The sigma 1 subunit of adaptor related protein complex 1, here from Clupeocephala fish, presents a mixed chemical problem. Its site combines hydrophobic side chains on strands and helices with lysines, an arginine and exposed backbone groups. A binder has to cover the greasy surface without stranding the polar groups beside it.

The target sequence is MRFMLLFSRQGKLRLQKWYTATAERDKKKMVRELMQVVLARKPKMCSFLEWRDLKIVYKRYASLYFCCAVEEQDNELITLEVIHRFV

The starting design, a 90-residue minibinder, is SALVREIASLLESAIIIVRDIRRASRRVERDPSISAEERAEFRRIKRLFLDFIREFLEQIRDQLEQSDEADNPEAKRLIRQLTALIAALA

The two are predicted to dock like this:
């Protein structure tokens, strides 16, 4: 797992947690870009997307988006796909 | 107030997230096609998710407690709900 995000439907970042060493400028850029991509998606689109070298699993709740980023080779990807199917 | 309504909405969202995580957990634990190794990995990720949500709930509870609305009856009710959910996620 590379990071997790909580952000509002209006694009306000609420919490972020990073599991890899990443420069602060890169974190800010990645978060801004990913929020833009996720928020532009229609509500009925698949809650799984490819972005850069990452797999993104996200879900929209009433006030929040919950978002996880993993590398394609990460063991965690299979587990997140299972979570996505059962929700 | 705007802050009280905002935090109430965030708490509602967090409750739904926690419910969905727990529902997925029960399904994984009951599924005979899922290996012991896969279950162990799921439990690890579940703990990461619940800890992340708990941290968020602590953040918004602190925000409400430090606001000028902390003595408002609705704010006190939300603080109690946040405290109960945080404890349940410990």
């Amino acid at each position: 797992m590379r990071f997790m995000l909580l952000f509002s439907r209006q694009g306000k970042l609420r919490l972020q947690k990073w599991y890899t060493a990443t420069a602060e400028r890169d974190k800010k850029k990645m978060v801004r870009e990913l929020m833009q991509v996720v928020l532009a998606r229609k509500p009925k689109m698949c809650s799984f997307l490819e972005w850069r070298d990452l797999k993104i699993v996200y879900k929209r709740y009433a006030s929040l988006y919950f978002c996880c980023a993993v590398e394609e080779q990460d063991n965690e990807l299979i587990t997140l796909e299972v979570i996505h199917r059962f929700v | 107030s705007a802050l009280v309504r905002e935090i109430a909405s965030l708490l509602e969202s967090a409750i739904i997230i926690v419910r969905d995580i727990r529902r997925a957990s029960r399904r994984v634990e009951r599924d005979p096609s899922i290996s012991a190794e896969e279950r162990a990995e799921f439990r690890r990720i579940k703990r990461l998710f619940l800890d992340f949500i708990r941290e968020f709930l602590e953040q918004i509870r602190d925000q409400l407690e430090q606001s000028d609305e902390a003595d408002n009856p609705e704010a006190k009710r939300l603080i109690r709900q946040l405290t109960a959910l945080i404890a349940a996620l410990a």

All structures and binding effects here come from computation, and none from measurement.

Two binder helices form the starting interface. The first runs past the target's Tyr61, Ser63 and Leu64, with Glu6 and Asp20 forming salt bridges to the target's Arg14 and Lys59. The second lays Phe49, Phe52 and Phe56 across the target's strands. Each round mutates the best design so far, and mutated residues always belong to the binder.

Round 1 changes Phe56 to Tyr in the second helix, and the model suggests that this leaves affinity far lower than before. Phenylalanine rests against the target's Leu6, Arg14 and Leu64, while tyrosine trades Leu64 for Leu15. The added hydroxyl finds no hydrogen bond, so it may be costly to fit among these leucines.

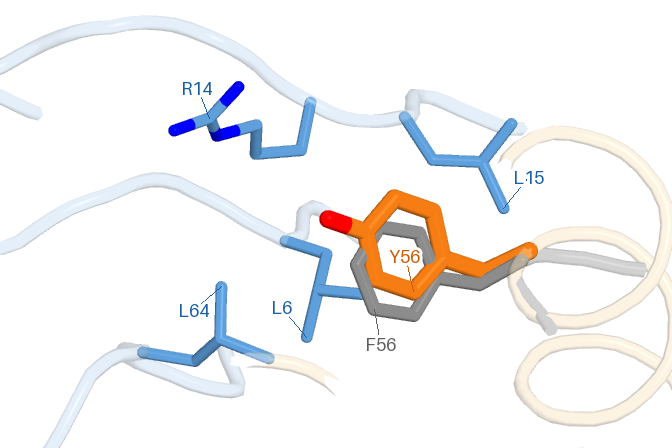
Phe56 to Tyr, with the old side chain in gray, the new one in orange and the target's Leu6, Arg14, Leu15 and Leu64 in blue. These views use one predicted model apiece and draw its polar contacts as dashes; the text counts only contacts that most of the models share.

In round 2, with Ile45 to His introduced on the same helix, predicted affinity holds steady. Isoleucine only grazes the target's Thr79 and Ile83, whereas histidine meets Met1, Glu76 and Thr79 and hydrogen bonds to the last. The extra contacts bring no evident benefit, and the mutation is not kept.

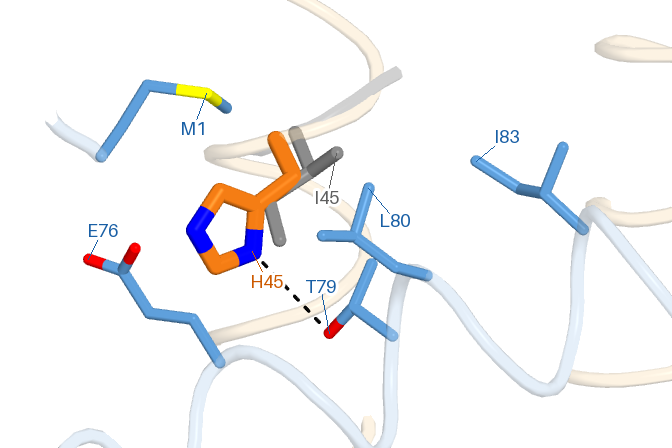
Ile45 to His near the target's Met1, Glu76, Thr79 and Ile83.

Round 3 combines Glu6 to Phe with Glu55 to Lys, and computed binding comes out far weaker. Before, Glu6 pairs with the target's Arg14 and Glu55 lies against its Leu15. The variant cannot be placed reliably on the target, so its contacts are unknown. Removing two acids near a basic surface could hurt, but neither mutation can be singled out.

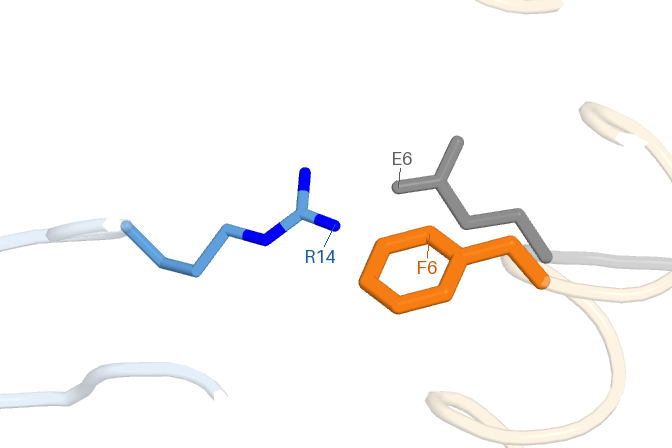
Glu6 to Phe beside the target's Arg14, with the variant laid onto the earlier design's pose.

Round 4, Ile17 to Val with Glu41 to Gln, is likely a wash. On the first helix, the shorter valine keeps the target's Tyr61 but loses Phe66. On the second, Gln41 settles against the target's Ile78, where glutamate only brushes Asn75 and Thr79. Neither is retained.

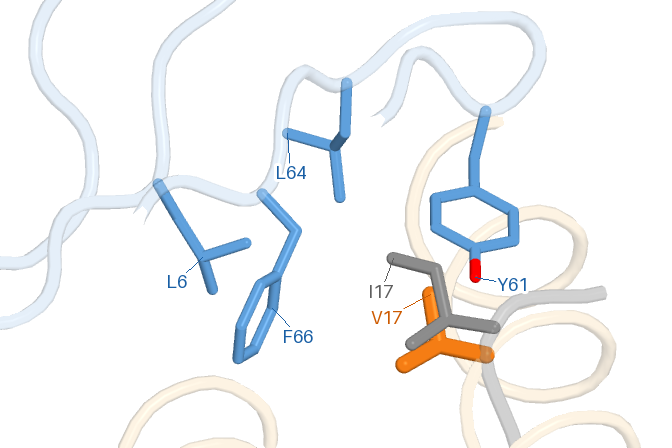
Ile17 to Val near the target's Tyr61 and Phe66.

For round 5, the model suggests that Ile17 to Met with Phe56 to Leu leaves affinity lower than before. Met17 exchanges the target's Phe66 for Leu6 while keeping Tyr61, and Leu56 holds only Leu6, giving up Arg14 and Leu64. The binder's Asp20 also loses its salt bridge to Lys59. The cost could come from either mutation or from their combination.

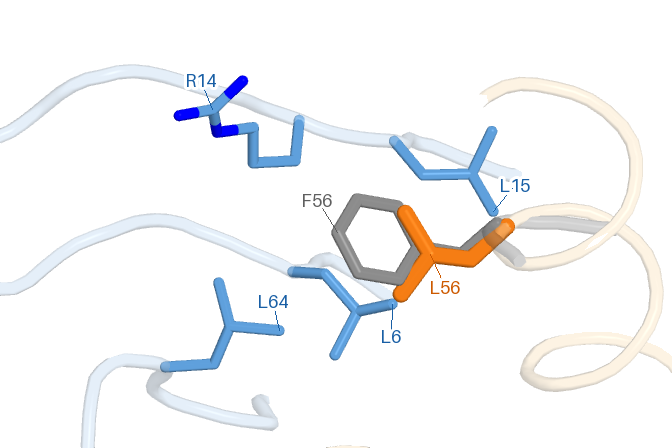
Phe56 to Leu among the target's Leu6, Arg14, Leu15 and Leu64.

With Arg27 to Ala and Phe56 to Tyr introduced in round 6, predicted affinity falls. Position 27, on the first helix, has no lasting hold on the target in either form. Tyr56 again swaps the target's Leu64 for Leu15, and its poor showing alone makes it the likelier cause.

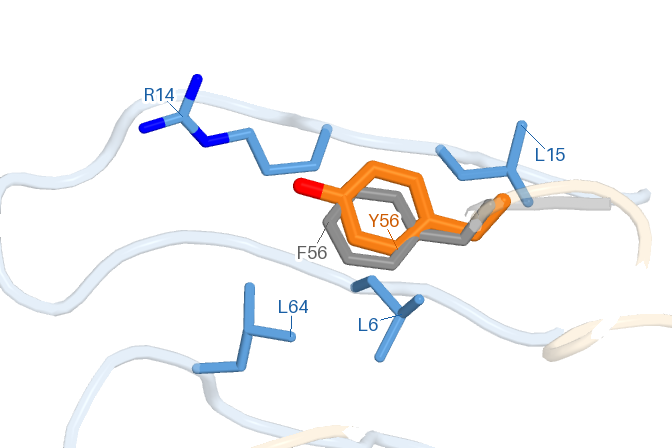
Phe56 to Tyr beside the target's Leu6, Arg14, Leu15 and Leu64.

Round 7 changes Leu10 to Asp on the first helix, and computed binding comes out stronger. Leucine leans on the target's Arg14 and Leu64. Aspartate instead forms a salt bridge with Arg14 and a hydrogen bond with Ser63, although the binder's Ser9 loses a bond to that serine. Answering the arginine's charge seems worth more here than hydrophobic cover. This becomes the best design so far.

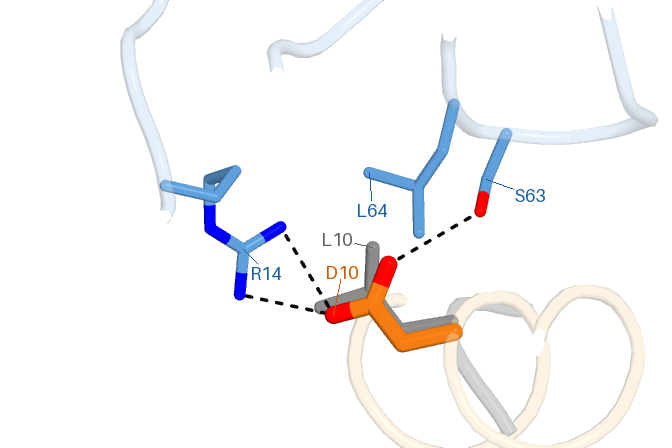
Leu10 to Asp with the target's Arg14, Ser63 and Leu64.

Round 8, Asp68 to Gly, is likely neutral. The position lies in a binder loop and makes no sustained contact with the target before or after, so aspartate stays.

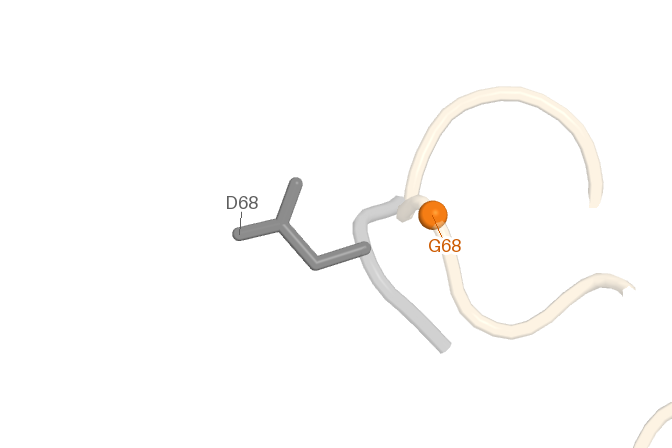
Asp68 to Gly, with no target residue close enough to be drawn.

In round 9, the model suggests that Ile16 to Leu with Asp20 to His leaves affinity higher than before. Leu16 sits against the target's Tyr61, as isoleucine does. His20 gives up the salt bridge to the target's Lys59 but keeps the hydrogen bond to Tyr61 and the contact with Val87. It also packs against Tyr61 and Ile83 and bonds to the Ile83 backbone.

A ring that can both pack and hydrogen bond plausibly suits this junction of target strand and helix, though neither mutation is tested alone. Further along, the binder's Glu6 gains a salt bridge to Lys12, and Ser9 regains its bond to Ser63 as Asp10 loses its own. Both mutations are carried forward.

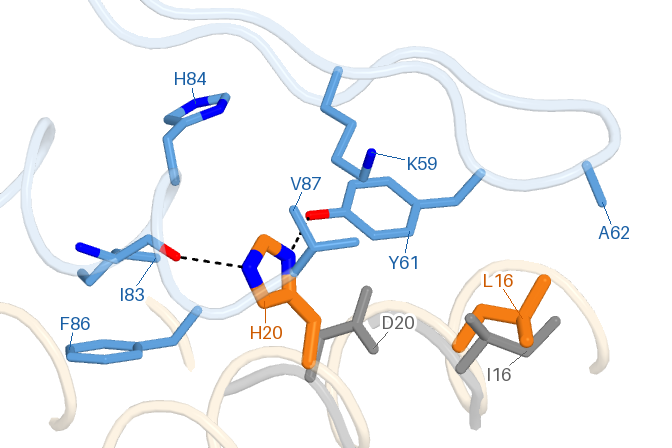
Ile16 to Leu and Asp20 to His near the target's Lys59, Tyr61, Ile83 and Val87.

With Glu6 to Leu introduced in round 10, predicted affinity is essentially unchanged. Salt bridges to the target's Lys12 and Arg14 give way to a glancing touch on Arg14. They appear dispensable, perhaps because the binder's Asp10 also pairs with the arginine. Glu6 remains.

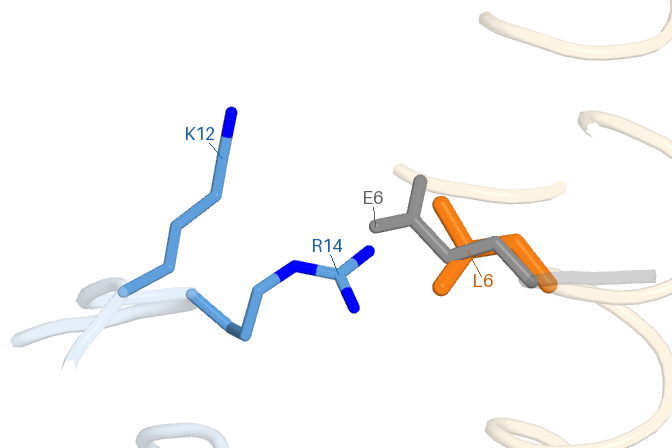
Glu6 to Leu beside the target's Lys12 and Arg14.

Round 11 pairs Ser9 to Ala with Phe56 to Ser, and computed binding comes out far weaker. Ala9 keeps the backbone hydrogen bond to the target's Ser63 but lacks the side-chain one. Ser56 touches only Leu15, where phenylalanine now also covers Leu6, Arg14 and Leu64. Uncovering that hydrophobic patch is a plausible cause, though the lost bond may contribute.

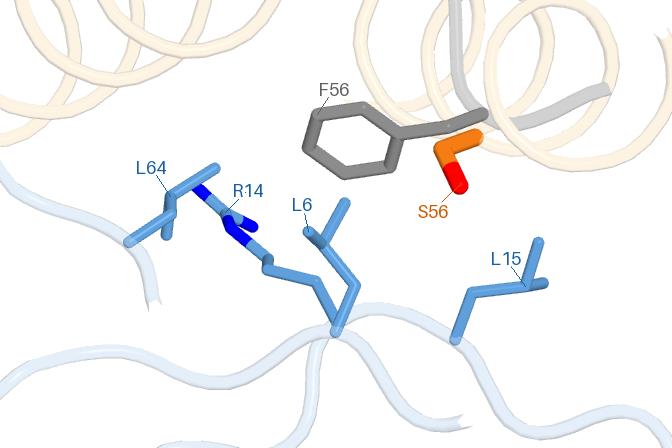
Phe56 to Ser among the target's Leu6, Arg14, Leu15 and Leu64.

Round 12, Ile17 to Val with Glu55 to Ala, is likely a wash and is not kept. This time valine reaches both Tyr61 and Phe66 on the target, like isoleucine. Ala55 loses the salt bridge that glutamate now makes to the target's Lys17 and scarcely reaches Leu15, which suggests that neither contact is essential.

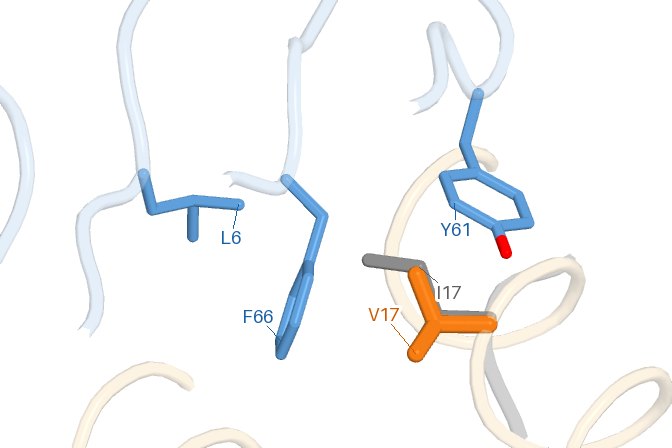
Ile17 to Val with the target's Leu6, Tyr61 and Phe66.

For round 13, the model suggests that Glu55 to Asp leaves affinity where it was. The shorter acid still pairs with the target's Lys17 but no longer lies against Leu15. That packing seems to matter little, and glutamate stays.

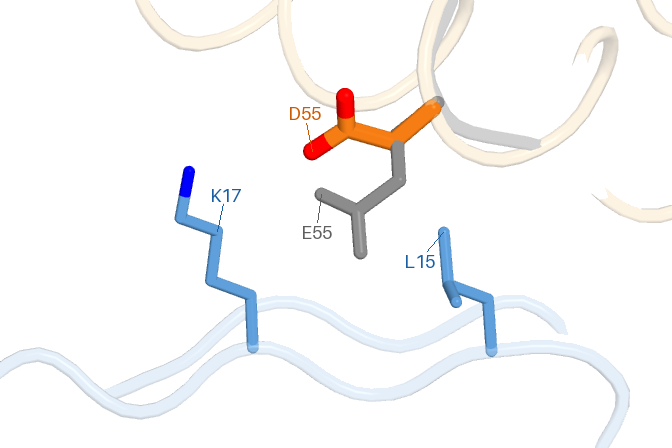
Glu55 to Asp near the target's Leu15 and Lys17.

With Val28 to Tyr and Phe56 to Lys introduced in round 14, predicted affinity falls. On the first helix, Tyr28 packs against the target's Val82, which valine only skims. Lys56 keeps the target's Leu6 and Leu15 but loses Arg14 and Leu64. A positive charge among leucines and close to an arginine is the more likely liability, though it is not isolated.

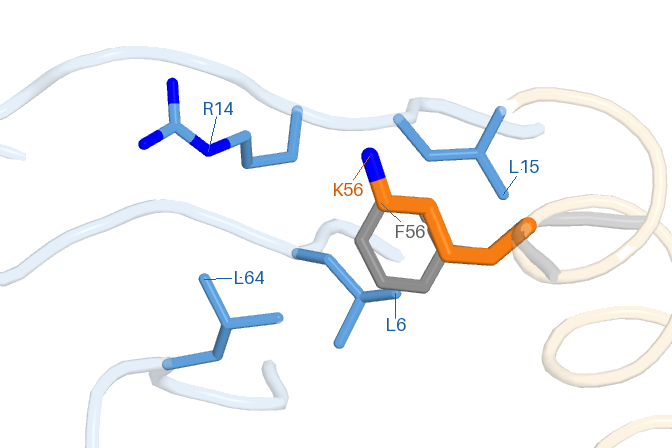
Phe56 to Lys beside the target's Leu6, Arg14, Leu15 and Leu64.

Round 15 combines Glu41 to Met with Glu55 to Lys, and computed binding comes out about equal to the best design so far. Met41 replaces a like-charge approach to the target's Glu76 with packing, while Lys55 keeps Leu15 but forfeits the salt bridge to Lys17. The effects may cancel, or both may be small. Neither is kept.

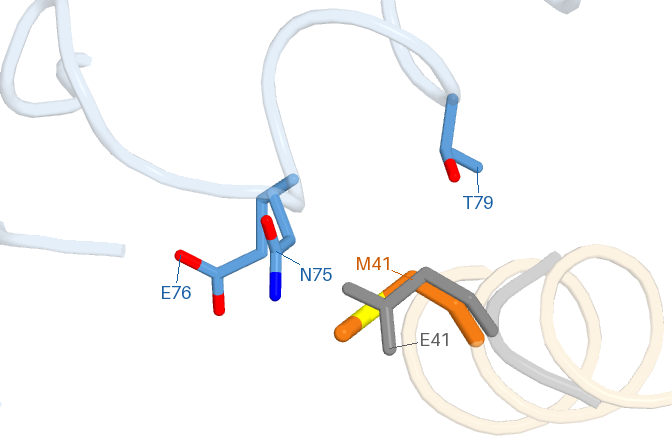
Glu41 to Met near the target's Asn75, Glu76 and Thr79.

Round 16, Ser13 to Arg on the first helix, is likely a major setback. Serine hydrogen bonds to the target backbone at Tyr61, Ser63 and Leu64, and to the Ser63 side chain. Arginine lies against Tyr61, Ala62 and Leu64 but makes none of those bonds. The binder's Glu6 also loses both salt bridges, and Ser9 its backbone bond. The long side chain probably disturbs a close fit between the helix and the target's loop.

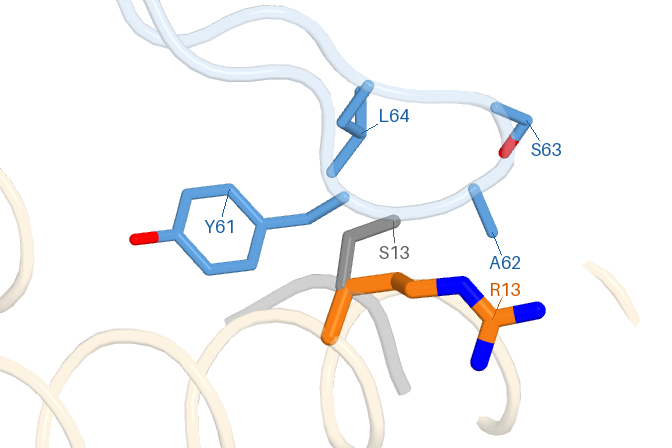
Ser13 to Arg against the target's Tyr61, Ala62, Ser63 and Leu64.

In round 17, the model suggests that Arg44 to Lys with Phe56 to Leu leaves affinity much as it was. On the second helix, Lys44 drops arginine's packing and salt bridge with the target's Glu76. Leu56 retains only the target's Leu6, while the binder's Asp10 picks up Leu64. The contacts do not explain why these losses cost so little. The pair is not adopted.

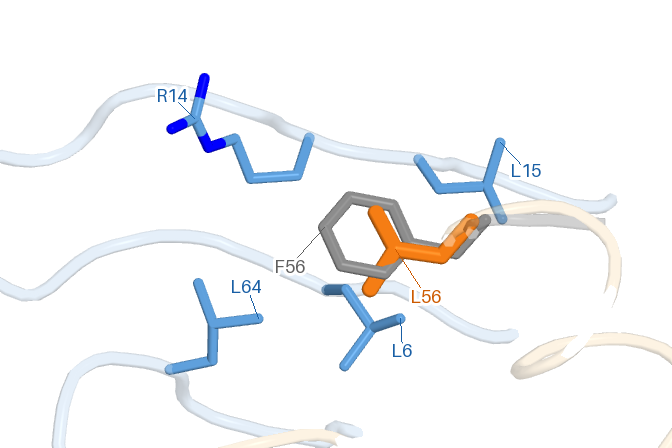
Phe56 to Leu near the target's Leu6, Arg14, Leu15 and Leu64.

With Ile45 to Val introduced in round 18, predicted affinity holds steady. Both residues rest on the target's Glu76 and Thr79 in this design, so the extra carbon appears to add little. Isoleucine stays.

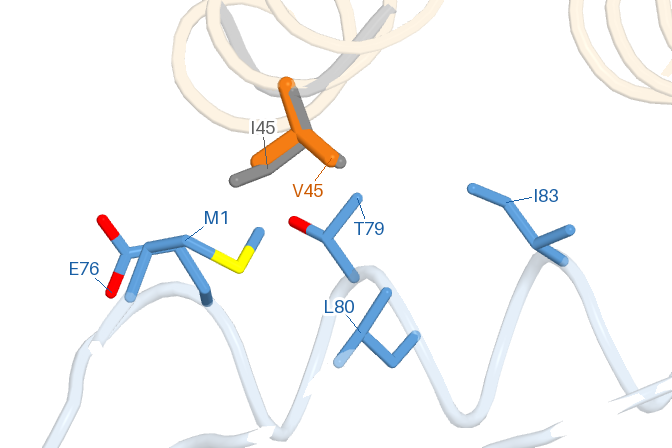
Ile45 to Val beside the target's Glu76 and Thr79.

Round 19 makes Phe56 to Leu alone, and computed binding comes out about level. Leucine again keeps the target's Leu6 while releasing Arg14, Leu15 and Leu64, and the binder's Asp10 and Phe49 gain contacts with Leu64 and Ile83. A sizeable nonpolar side chain thus seems sufficient in this design. The loss in round 5 may reflect Met17 or the different background. Phe56 is retained.

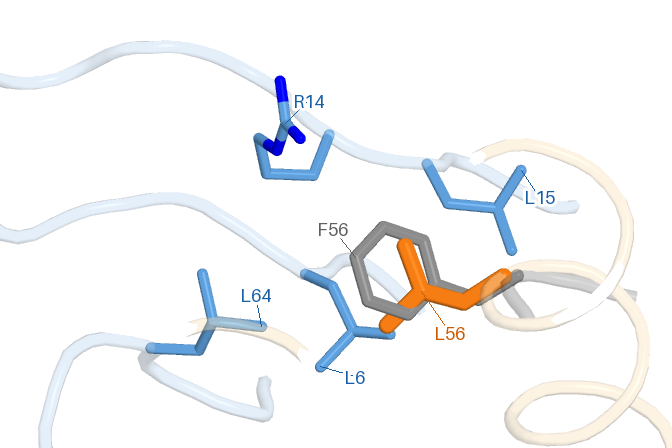
Phe56 to Leu with the target's Leu6, Arg14, Leu15 and Leu64.

The best design overall comes from round 9 and carries Leu10 to Asp, Ile16 to Leu and Asp20 to His. It is predicted to bind far better than the start, and its interface is modelled with confidence.

Its sequence is SALVREIASDLESAILIVRHIRRASRRVERDPSISAEERAEFRRIKRLFLDFIREFLEQIRDQLEQSDEADNPEAKRLIRQLTALIAALA

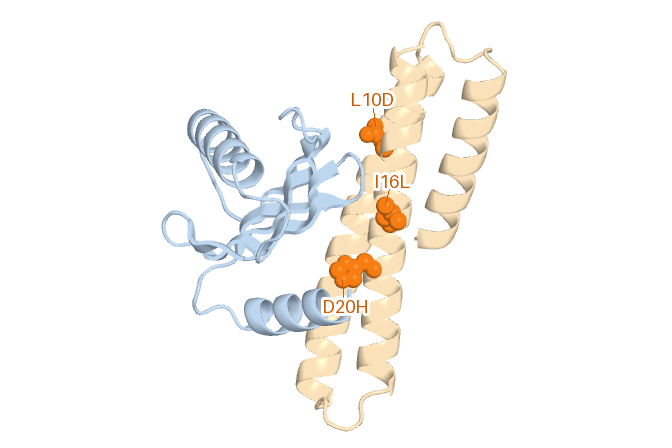
The final complex, with the target in pale blue, the binder in pale orange and the side chains that differ from the start as orange spheres.

The predictions favor a hydrophobic second helix over the target's strands. Binder position 56, above the target's Leu6, wants phenylalanine, with leucine tolerated in the final design. Tyrosine is one to avoid there, and probably serine and lysine too. The binder's Phe49 and Phe52 pack widely around the target's Met4 and Phe66, but are never mutated, so their importance is inferred from contacts alone.

On the first helix, the predictions favor aspartate at 10 facing the target's Arg14, and a small hydrogen-bonding serine at 13, where arginine is heavily penalized. They also favor leucine at 16 together with histidine at 20 around the target's Tyr61, with isoleucine or valine at 17. The binder's salt bridges from positions 6, 44 and 55 each look expendable, although replacing Glu6 with phenylalanine and Glu55 with lysine together is best avoided. Positions 41 and 45 accept some variety without a predicted gain.